The target is a cytidyltransferase-like domain-containing protein from Sulfitobacter.

Target sequence: MIGHVPCRVVLTYGVFDDIGPQNSARLRHLGHLGRELIVGCATDALCLRSGIHCALPYHQRRAMLERSRFVSRVIAQECWDQLRTDIVNYNVGALALGDVPAFVELQGLGDIVQLLEMPEAAAEFSCAQTRLAS

Starting minibinder: MSEEEKFKEYIEAAKEIFKEYGLDVDDEKFEKMISWQFYGGGDNEEERAAVLEVFIEGLRKENPKGKKLTDEQVKEIKEKMKKAFKKIESQ

The predicted pose of the binder on its target:
């Protein structure tokens, strides 16, 4: 079994304002792990509240993700509080989280989904203050 | 040539192609869209074409000069971008 996880739905989140070698490999990896890969794409409002600069508006970032052969569905990520609701609503079996803000509660999450190891992702949310200082 | 160097060369080629059709290309927004084509599609020509189509459709709807693009001009842009990618990838 070459990297295949026997679950139906894998969920991951990100901003995806661009895509580099790391995010391209991330989508490819996750797309092979389940029958479906759902990507929660950060809305413009979430990016703004998080101090994250986006050159592309949400509707374009979403549209680009929808063209990837590895992505089955894109959903809006409007807040981090939706994480557990998304897991239930989409019957998520496995969750791949990259850079997650410190305030996000991850305790007990492994009781409801399989937590996947990820290649290192860009520190989008933890580096937001650095972007404002430059 | 490293992949990062190929990407930068591809951005410049893409800018010249779009400028031939009177399209104003913004530095940051354009580069983000081209990163999706270059890295998102990778070796998959169909995905690179689909991403480029999303970008062009957006221009045709929202950009005053993009609204003037004919179907034939769109076909020409796609073909030139495909050739530019293949030339740079072979390096």
């Amino acid at each position: 079994m070459i990297g295949h996880v026997p679950c139906r739905v894998v969920l991951t989140y990100g901003v995806f304002d661009d895509i580099g070698p790391q995010n391209s490999a991330r989508l490819r990896h996750l797309g092979h792990l389940g029958r479906e890969l759902i990507v929660g794409c950060a809305t413009d409002a979430l990016c703004l509240r998080s101090g994250i600069h986006c050159a592309l508006p949400y509707h374009q970032r979403r549209a680009m993700l929808e063209r990837s052969r590895f992505v089955s569905r894109v959903i809006a990520q409007e807040c981090w509080d939706q994480l557990r609701t998304d897991i239930v609503n989409y019957n998520v079996g496995a969750l791949a989280l990259g850079d997650v803000p410190a305030f996000v509660e991850l305790q007990g999450l492994g009781d409801i989904v399989q937590l996947l190891e990820m290649p290192e992702a860009a520190a989008e949310f933890s580096c937001a203050q650095t972007r404002l200082a430059s | 040539m490293s992949e990062e160097e190929k990407f930068k060369e591809y951005i410049e080629a893409a800018k010249e192609i779009f400028k031939e059709y009177g399209l104003d290309v913004d530095d940051e927004k354009f580069e983000k869209m081209i990163s999706w084509q270059f890295y998102g599609g990778g070796d998959n020509e169909e995905e690179r074409a689909a991403v480029l189509e999303v970008f062009i459709e957006g221009l045709r709807k929202e950009n005053p000069k993009g609204k003037k693009l004919t179907d034939e001009q769109v076909k020409e842009i796609k073909e030139k971008m495909k050739k530019a990618f293949k030339k740079i990838e072979s390096q």

Every structure and binding effect described here was predicted by computer, and none was measured in an experiment.

The first variant made two mutations in the starting binder, Asn44Gln and Val54Arg. Asn44, in a loop, rested against the target's Arg69, while Val54, on the third helix, lay against its Met64 and Arg67. Against the starting design, our first incumbent, the pair likely lost on binding. Gln44 found no lasting partner, Arg54 touched the target's Ala63 instead, and the binder's Glu47 lost its salt bridge to Arg69. Either mutation could have been responsible.

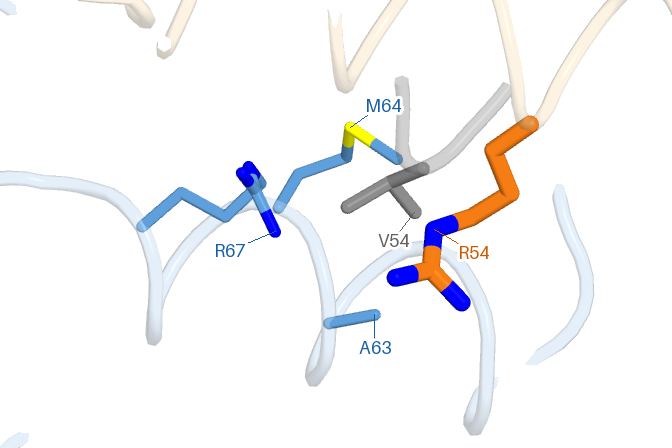
Val54Arg near the target's Ala63, Met64 and Arg67, with the old side chain in gray, the new one in orange and target residues in blue. Dashes in these pictures mark polar contacts in a single prediction; the discussion ignores those that don't recur across predictions.

Lys32Tyr and Trp36Arg both fell on the binder's second helix. Lys32 formed salt bridges with the target's Asp17 and Asp18, and Trp36 nestled among its Phe16, Ile19, Met64 and Leu65, hydrogen-bonding to the Phe16 backbone. Compared with the incumbent, predicted binding was weaker. The binder docked differently, with both new residues hydrogen-bonding to the backbone of the target's Cys54. Giving up a charge pairing and a hydrophobic anchor together probably undid the original fit.

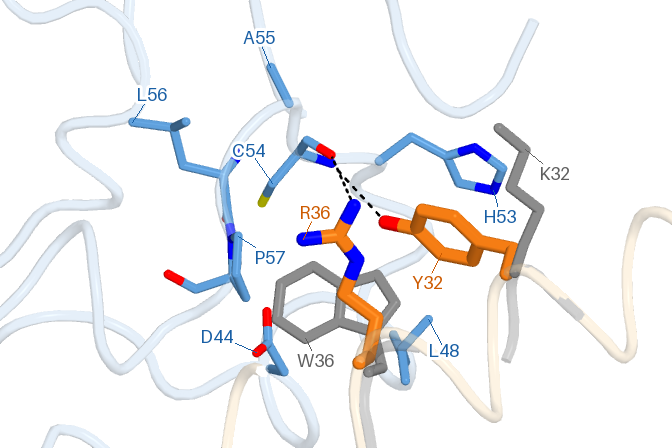
Trp36Arg and Lys32Tyr, with the earlier binder superimposed, near the target's Asp44, Leu48, His53, Cys54 and Pro57.

Next came Glu28Ser and Glu62Ala. The binder's Glu28 hydrogen-bonded to the target's His53 and leaned on Ala55, whereas Glu62 only grazed the target's His59. This variant was thought to leave the binder less able to bind. Ser28 just brushed Ala55, apparently too short to reach the histidine, and Ala62 made no lasting contact. The missing hydrogen bond is a plausible cause, though the mutations were not separated.

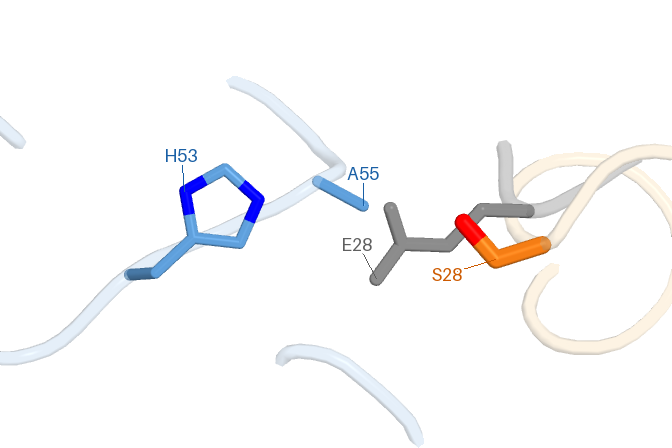
Glu28Ser beside the target's His53 and Ala55.

Tyr39Arg was paired with Asn44Ile. The binder's Tyr39 covered the target's Ile19, Gly20 and Pro21, and its backbone hydrogen-bonded to Ser24; Asn44 met Arg69. The pair is worth a look because it was predicted to impair binding. Arg39 only skimmed the loop that tyrosine had covered, and Ile44 had no stable partner. A flat ring may suit that stretch better than a flexible, charged chain.

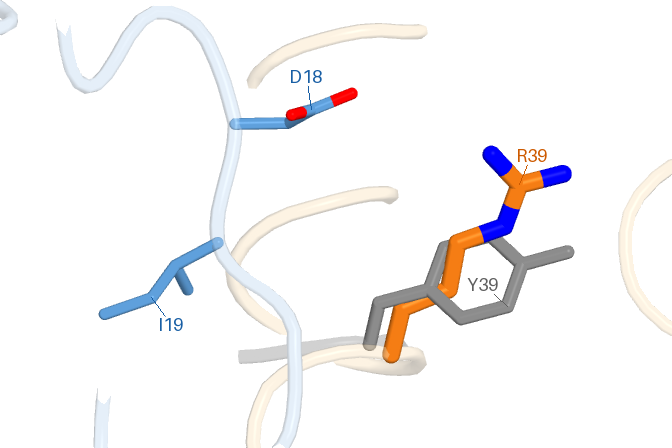
Tyr39Arg, with the earlier binder superimposed, near the target's Asp18 and Ile19.

Val54Asp put a negative charge where the binder's valine met the target's Met64 and Arg67. Against the incumbent, it likely lost on binding. Asp54 did form a salt bridge with Arg67, but it let go of Met64. The new ion pair evidently did not make up for the hydrophobic contact.

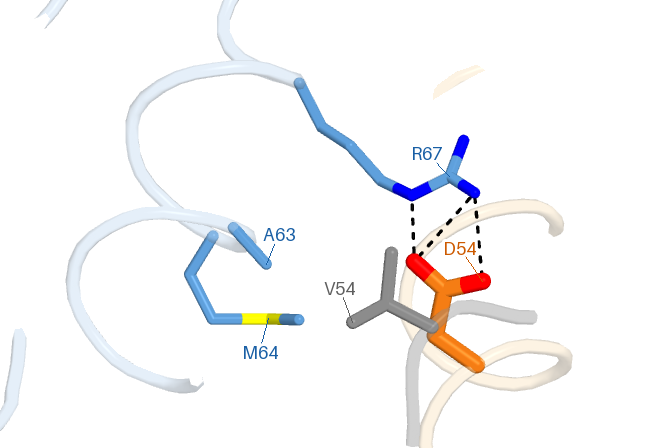
Val54Asp with the target's Ala63, Met64 and Arg67.

Glu28Asp shortened the side chain that reached the target's His53, and Tyr39Phe removed the hydroxyl from the ring over its Ile19, Gly20 and Pro21. Set beside the incumbent, modelled binding was weaker. Phe39 kept the tyrosine's contacts, while Asp28 lost the hydrogen bond and scarcely reached Ala55. That points tentatively to position 28, where the right charge may be of little use without enough length.

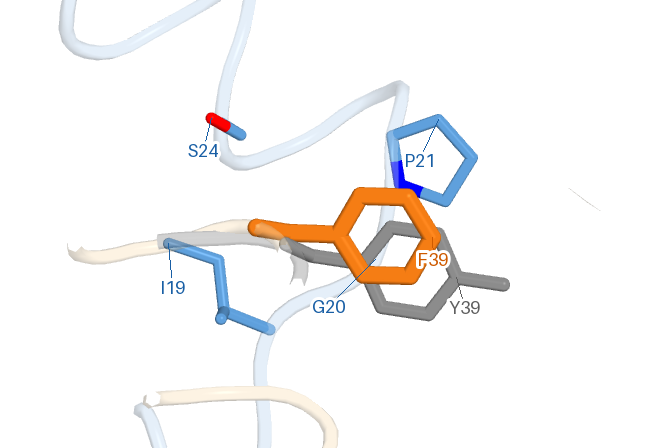
Tyr39Phe with the target's Ile19, Gly20, Pro21 and Ser24.

Ala50Leu enlarged a small residue on the binder's third helix that sat against the target's Arg67. The variant was expected to leave the binder less able to hold its target. Despite its size, Leu50 made only glancing contact with Arg67, suggesting that the helix fits most closely here with a small side chain.

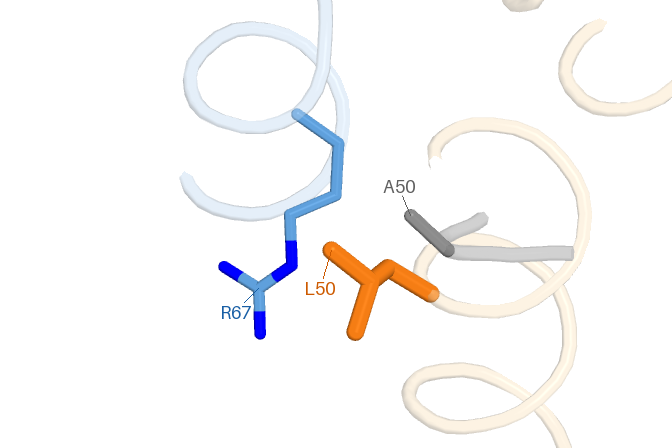
Ala50Leu next to the target's Arg67.

Trp36Gln and Glu62Gln replaced the binder's tryptophan in the target's hydrophobic patch and the glutamate that grazed its His59. This variant deserves attention because it was predicted to impair binding severely. No reliable docked arrangement emerged, so its contacts could not be read. Putting a polar amide in place of the large ring is the likelier cause, although the second mutation cannot be excluded.

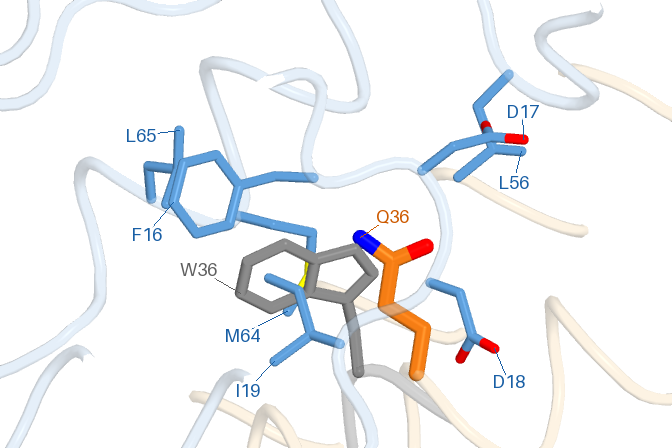
Trp36Gln with target residues including Phe16, Ile19, Met64 and Leu65.

Trp36Met offered a hydrophobic but ringless substitute for the residue lying against the target's Phe16, Ile19, Met64 and Leu65. Against the incumbent, it likely lost on binding. Met36 still touched Ile19 and Met64 and picked up Asp17 and Leu56, but it dropped Leu65 and the bond to Phe16. The binder's Lys32, Tyr39 and Val54 also shed contacts, as though this design relied on the ring to seat its neighbours.

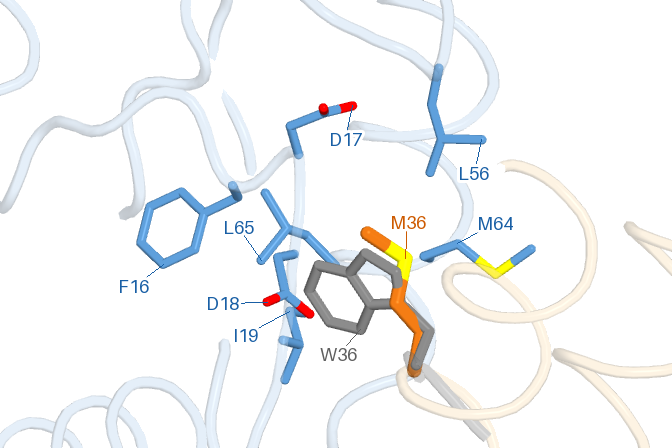
Trp36Met with target residues including Phe16, Asp17, Ile19, Leu56, Met64 and Leu65.

Gly40Leu and Val54Ile added hydrophobic bulk to the binder's second and third helices. Gly40 hardly reached the target's Ile19, and Val54 lay against Met64 and Arg67. Compared with the incumbent, predicted binding was far stronger. Leu40 spanned the target's Ile19 and Ser68, and Ile54 kept Met64 while trading Arg67 for Gln60 and Ala63, although the binder's Tyr39 lost its backbone bond to Ser24. Leucine probably filled empty space and may have steadied the helix, but the credit cannot be divided between the mutations. Both were carried forward in the new incumbent.

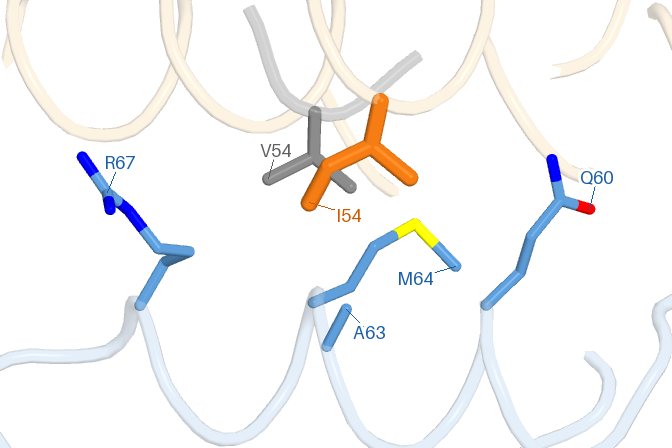
Val54Ile among the target's Gln60, Ala63, Met64 and Arg67.

Trp36Met was then tried in this new setting, where the tryptophan still lay against the target's Phe16, Asp18, Ile19, Met64 and Leu65 but no longer made its hydrogen bond. The variant was thought to leave the binder about as able to bind, and it was not kept. Met36 touched just Ile19 and Met64, and the binder's Met33 slipped off Leu56 and Met64. However, Leu40 gained contact with the target's Leu65, which may explain why a previously costly mutation was now tolerated.

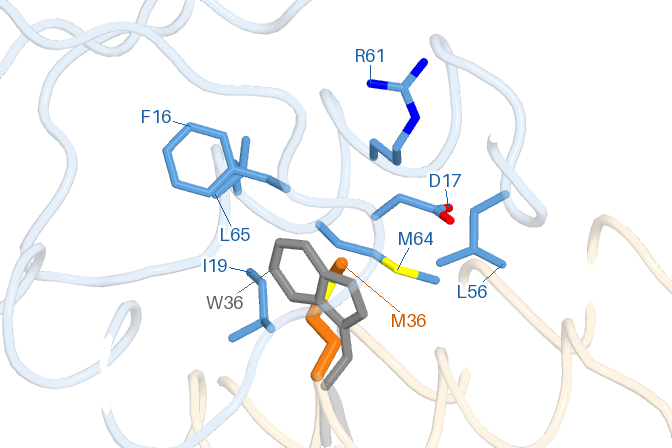
Trp36Met in the Leu40 and Ile54 background, with target residues including Phe16, Ile19, Met64 and Leu65.

Ala50Met placed a long, flexible side chain where the binder's alanine met the target's Arg67. It merits a look because it impaired computed binding sharply. Met50 still touched Arg67, but the binder's Ser35 lost its hydrogen bond to the target's Ile19 backbone, and Ile54 lost Gln60. As with leucine, the extra bulk may have nudged the binder out of its close fit.

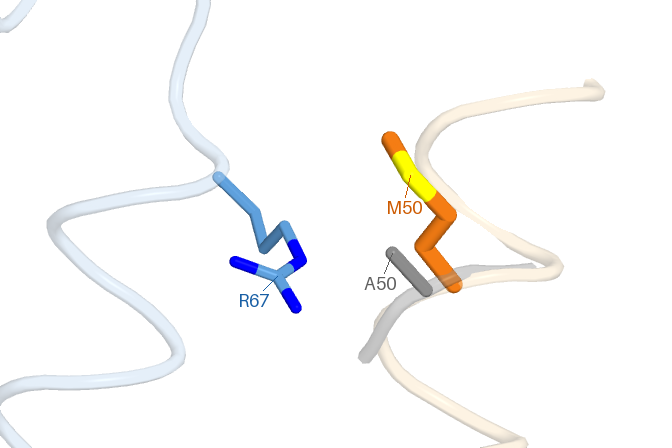
Ala50Met next to the target's Arg67.

Lys32Glu reversed the charge of the binder residue that paired with the target's Asp17 and Asp18. Against the incumbent, it likely lost on binding by a wide margin. The prediction gave no trustworthy placement for the binder. Glutamate would face two like charges, so attraction presumably turned into repulsion.

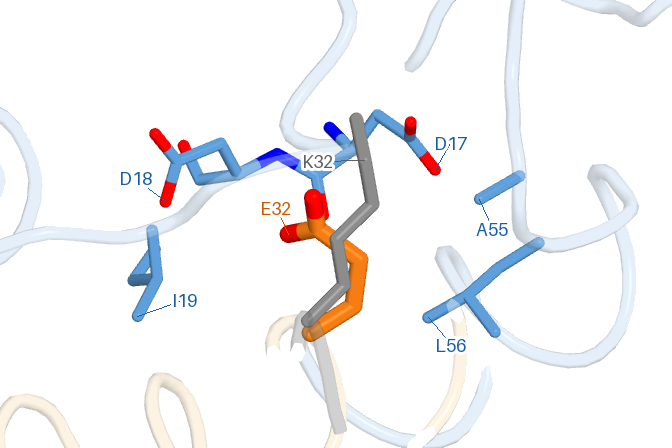
Lys32Glu with the target's Asp17, Asp18, Ile19, Ala55 and Leu56.

Ile54Trp and Glu62Gly both altered the binder's third helix. Ile54 fitted against the target's Gln60, Ala63 and Met64, while Glu62 had no regular partner. Relative to the incumbent, expected binding was much weaker, and the position of the binder became uncertain. Tryptophan may have been too large for the site, glycine may have loosened the helix, or both.

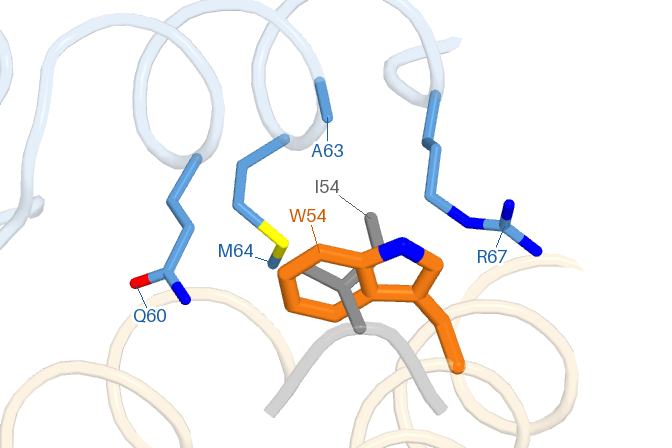
Ile54Trp with the target's Gln60, Ala63, Met64 and Arg67.

Tyr21Gln, on the binder's first helix, came with Lys80Leu, on its fourth. Neither original residue made lasting contact with the target. The variant was thought to leave binding roughly unchanged, and the incumbent stayed. The new residues also kept clear of the interface, which probably explains the tie, though the binder's Ile54 did lose touch with the target's Gln60.

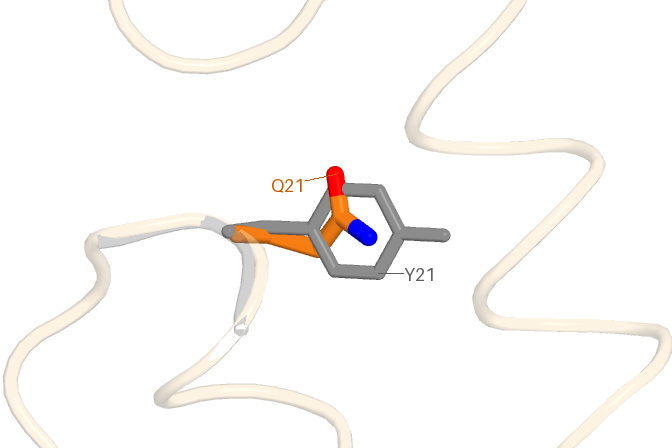
Tyr21Gln, with no target residue close enough to be drawn.

Asn44Trp put a large ring in the binder's loop, where asparagine now only brushed the target's Arg69. It is worth examining because it was predicted to impair binding. Trp44 found no steady partner, and the binder's Glu47 lost both its contact with Ser68 and its hydrogen bond to the Arg69 backbone. The binder's Trp36 and Tyr39 regained their hydrogen bonds, but that apparently did not offset the disturbance around Glu47.

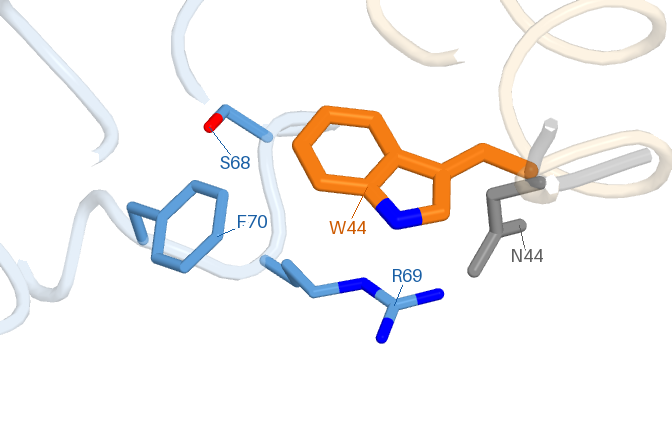
Asn44Trp near the target's Ser68, Arg69 and Phe70.

Glu28Leu removed a binder charge that sat close to the target's like-charged Asp17, along with the group that hydrogen-bonded to His53. Against the incumbent, it likely lost on binding. Leu28 kept the contact with Ala55 but could not form the bond, and the binder's Ile54 lost Gln60. Together with the serine and aspartate variants, this suggests that reaching His53 mattered more than relieving the repulsion.

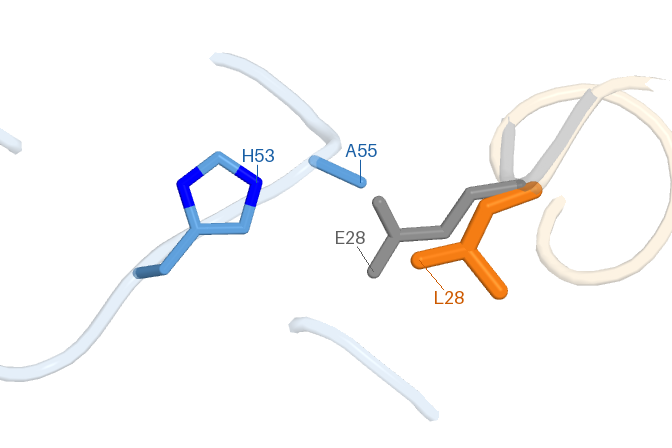
Glu28Leu beside the target's His53 and Ala55.

Trp36Tyr exchanged one aromatic side chain for another where the binder met the target's Phe16, Asp18, Ile19, Met64 and Leu65. Compared with the incumbent, predicted binding was stronger. Tyr36 hydrogen-bonded to the Phe16 backbone, kept Ile19, Met64 and Leu65, and added Leu56, while the binder's Lys32 lay less closely against Asp18 but retained the salt bridge. Tyrosine seems to have combined a well-fitting ring with a well-placed hydrogen-bond donor, and the mutation was kept.

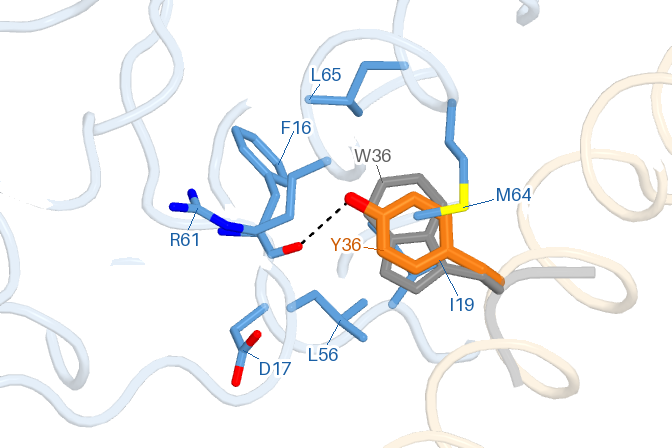
Trp36Tyr with target residues including Phe16, Ile19, Leu56, Met64 and Leu65.

That variant was the best overall. Carrying Trp36Tyr, Gly40Leu and Val54Ile, it was predicted to bind far better than the starting design, with a confidently modelled interface.

Final minibinder: MSEEEKFKEYIEAAKEIFKEYGLDVDDEKFEKMISYQFYLGGDNEEERAAVLEIFIEGLRKENPKGKKLTDEQVKEIKEKMKKAFKKIESQ

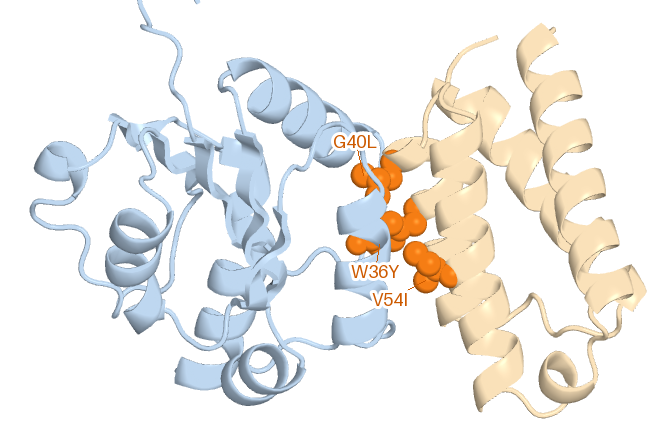
The final complex, with the target in pale blue, the binder in pale orange and the side chains that differ from the start as orange spheres.

For this target, the predictions favor a binder whose second and third helices cover the hydrophobic patch around Ile19, Leu56, Met64 and Leu65. At its centre, binder position 36 did best with tyrosine, which also bonded to the target's Phe16 backbone, though methionine matched tryptophan once Leu40 and Ile54 were present. Those two medium-sized hydrophobic residues were favored as a pair. The binder's Met33 and Val51 added contact with Met64, and a ring at 39 covered the target's Gly20 and Pro21.

Around that patch, the predictions favor complementary polar groups on the binder: Lys32 facing the target's Asp17 and Asp18, and Glu28 long enough to reach His53. The best design also had Ser35 bonded to the target's Ile19 backbone, and Asp43 and Glu47 paired with its Arg69, although those positions were never varied.

The clearest things to avoid in the binder are a negative charge at 32, bulk in place of Ala50, and aspartate or leucine at 54 and 28 respectively. Variants that replaced Asn44, put arginine or glutamine at 36, or put arginine or tryptophan at 54 were also predicted to bind less well, though most of them carried a second mutation that could share the blame.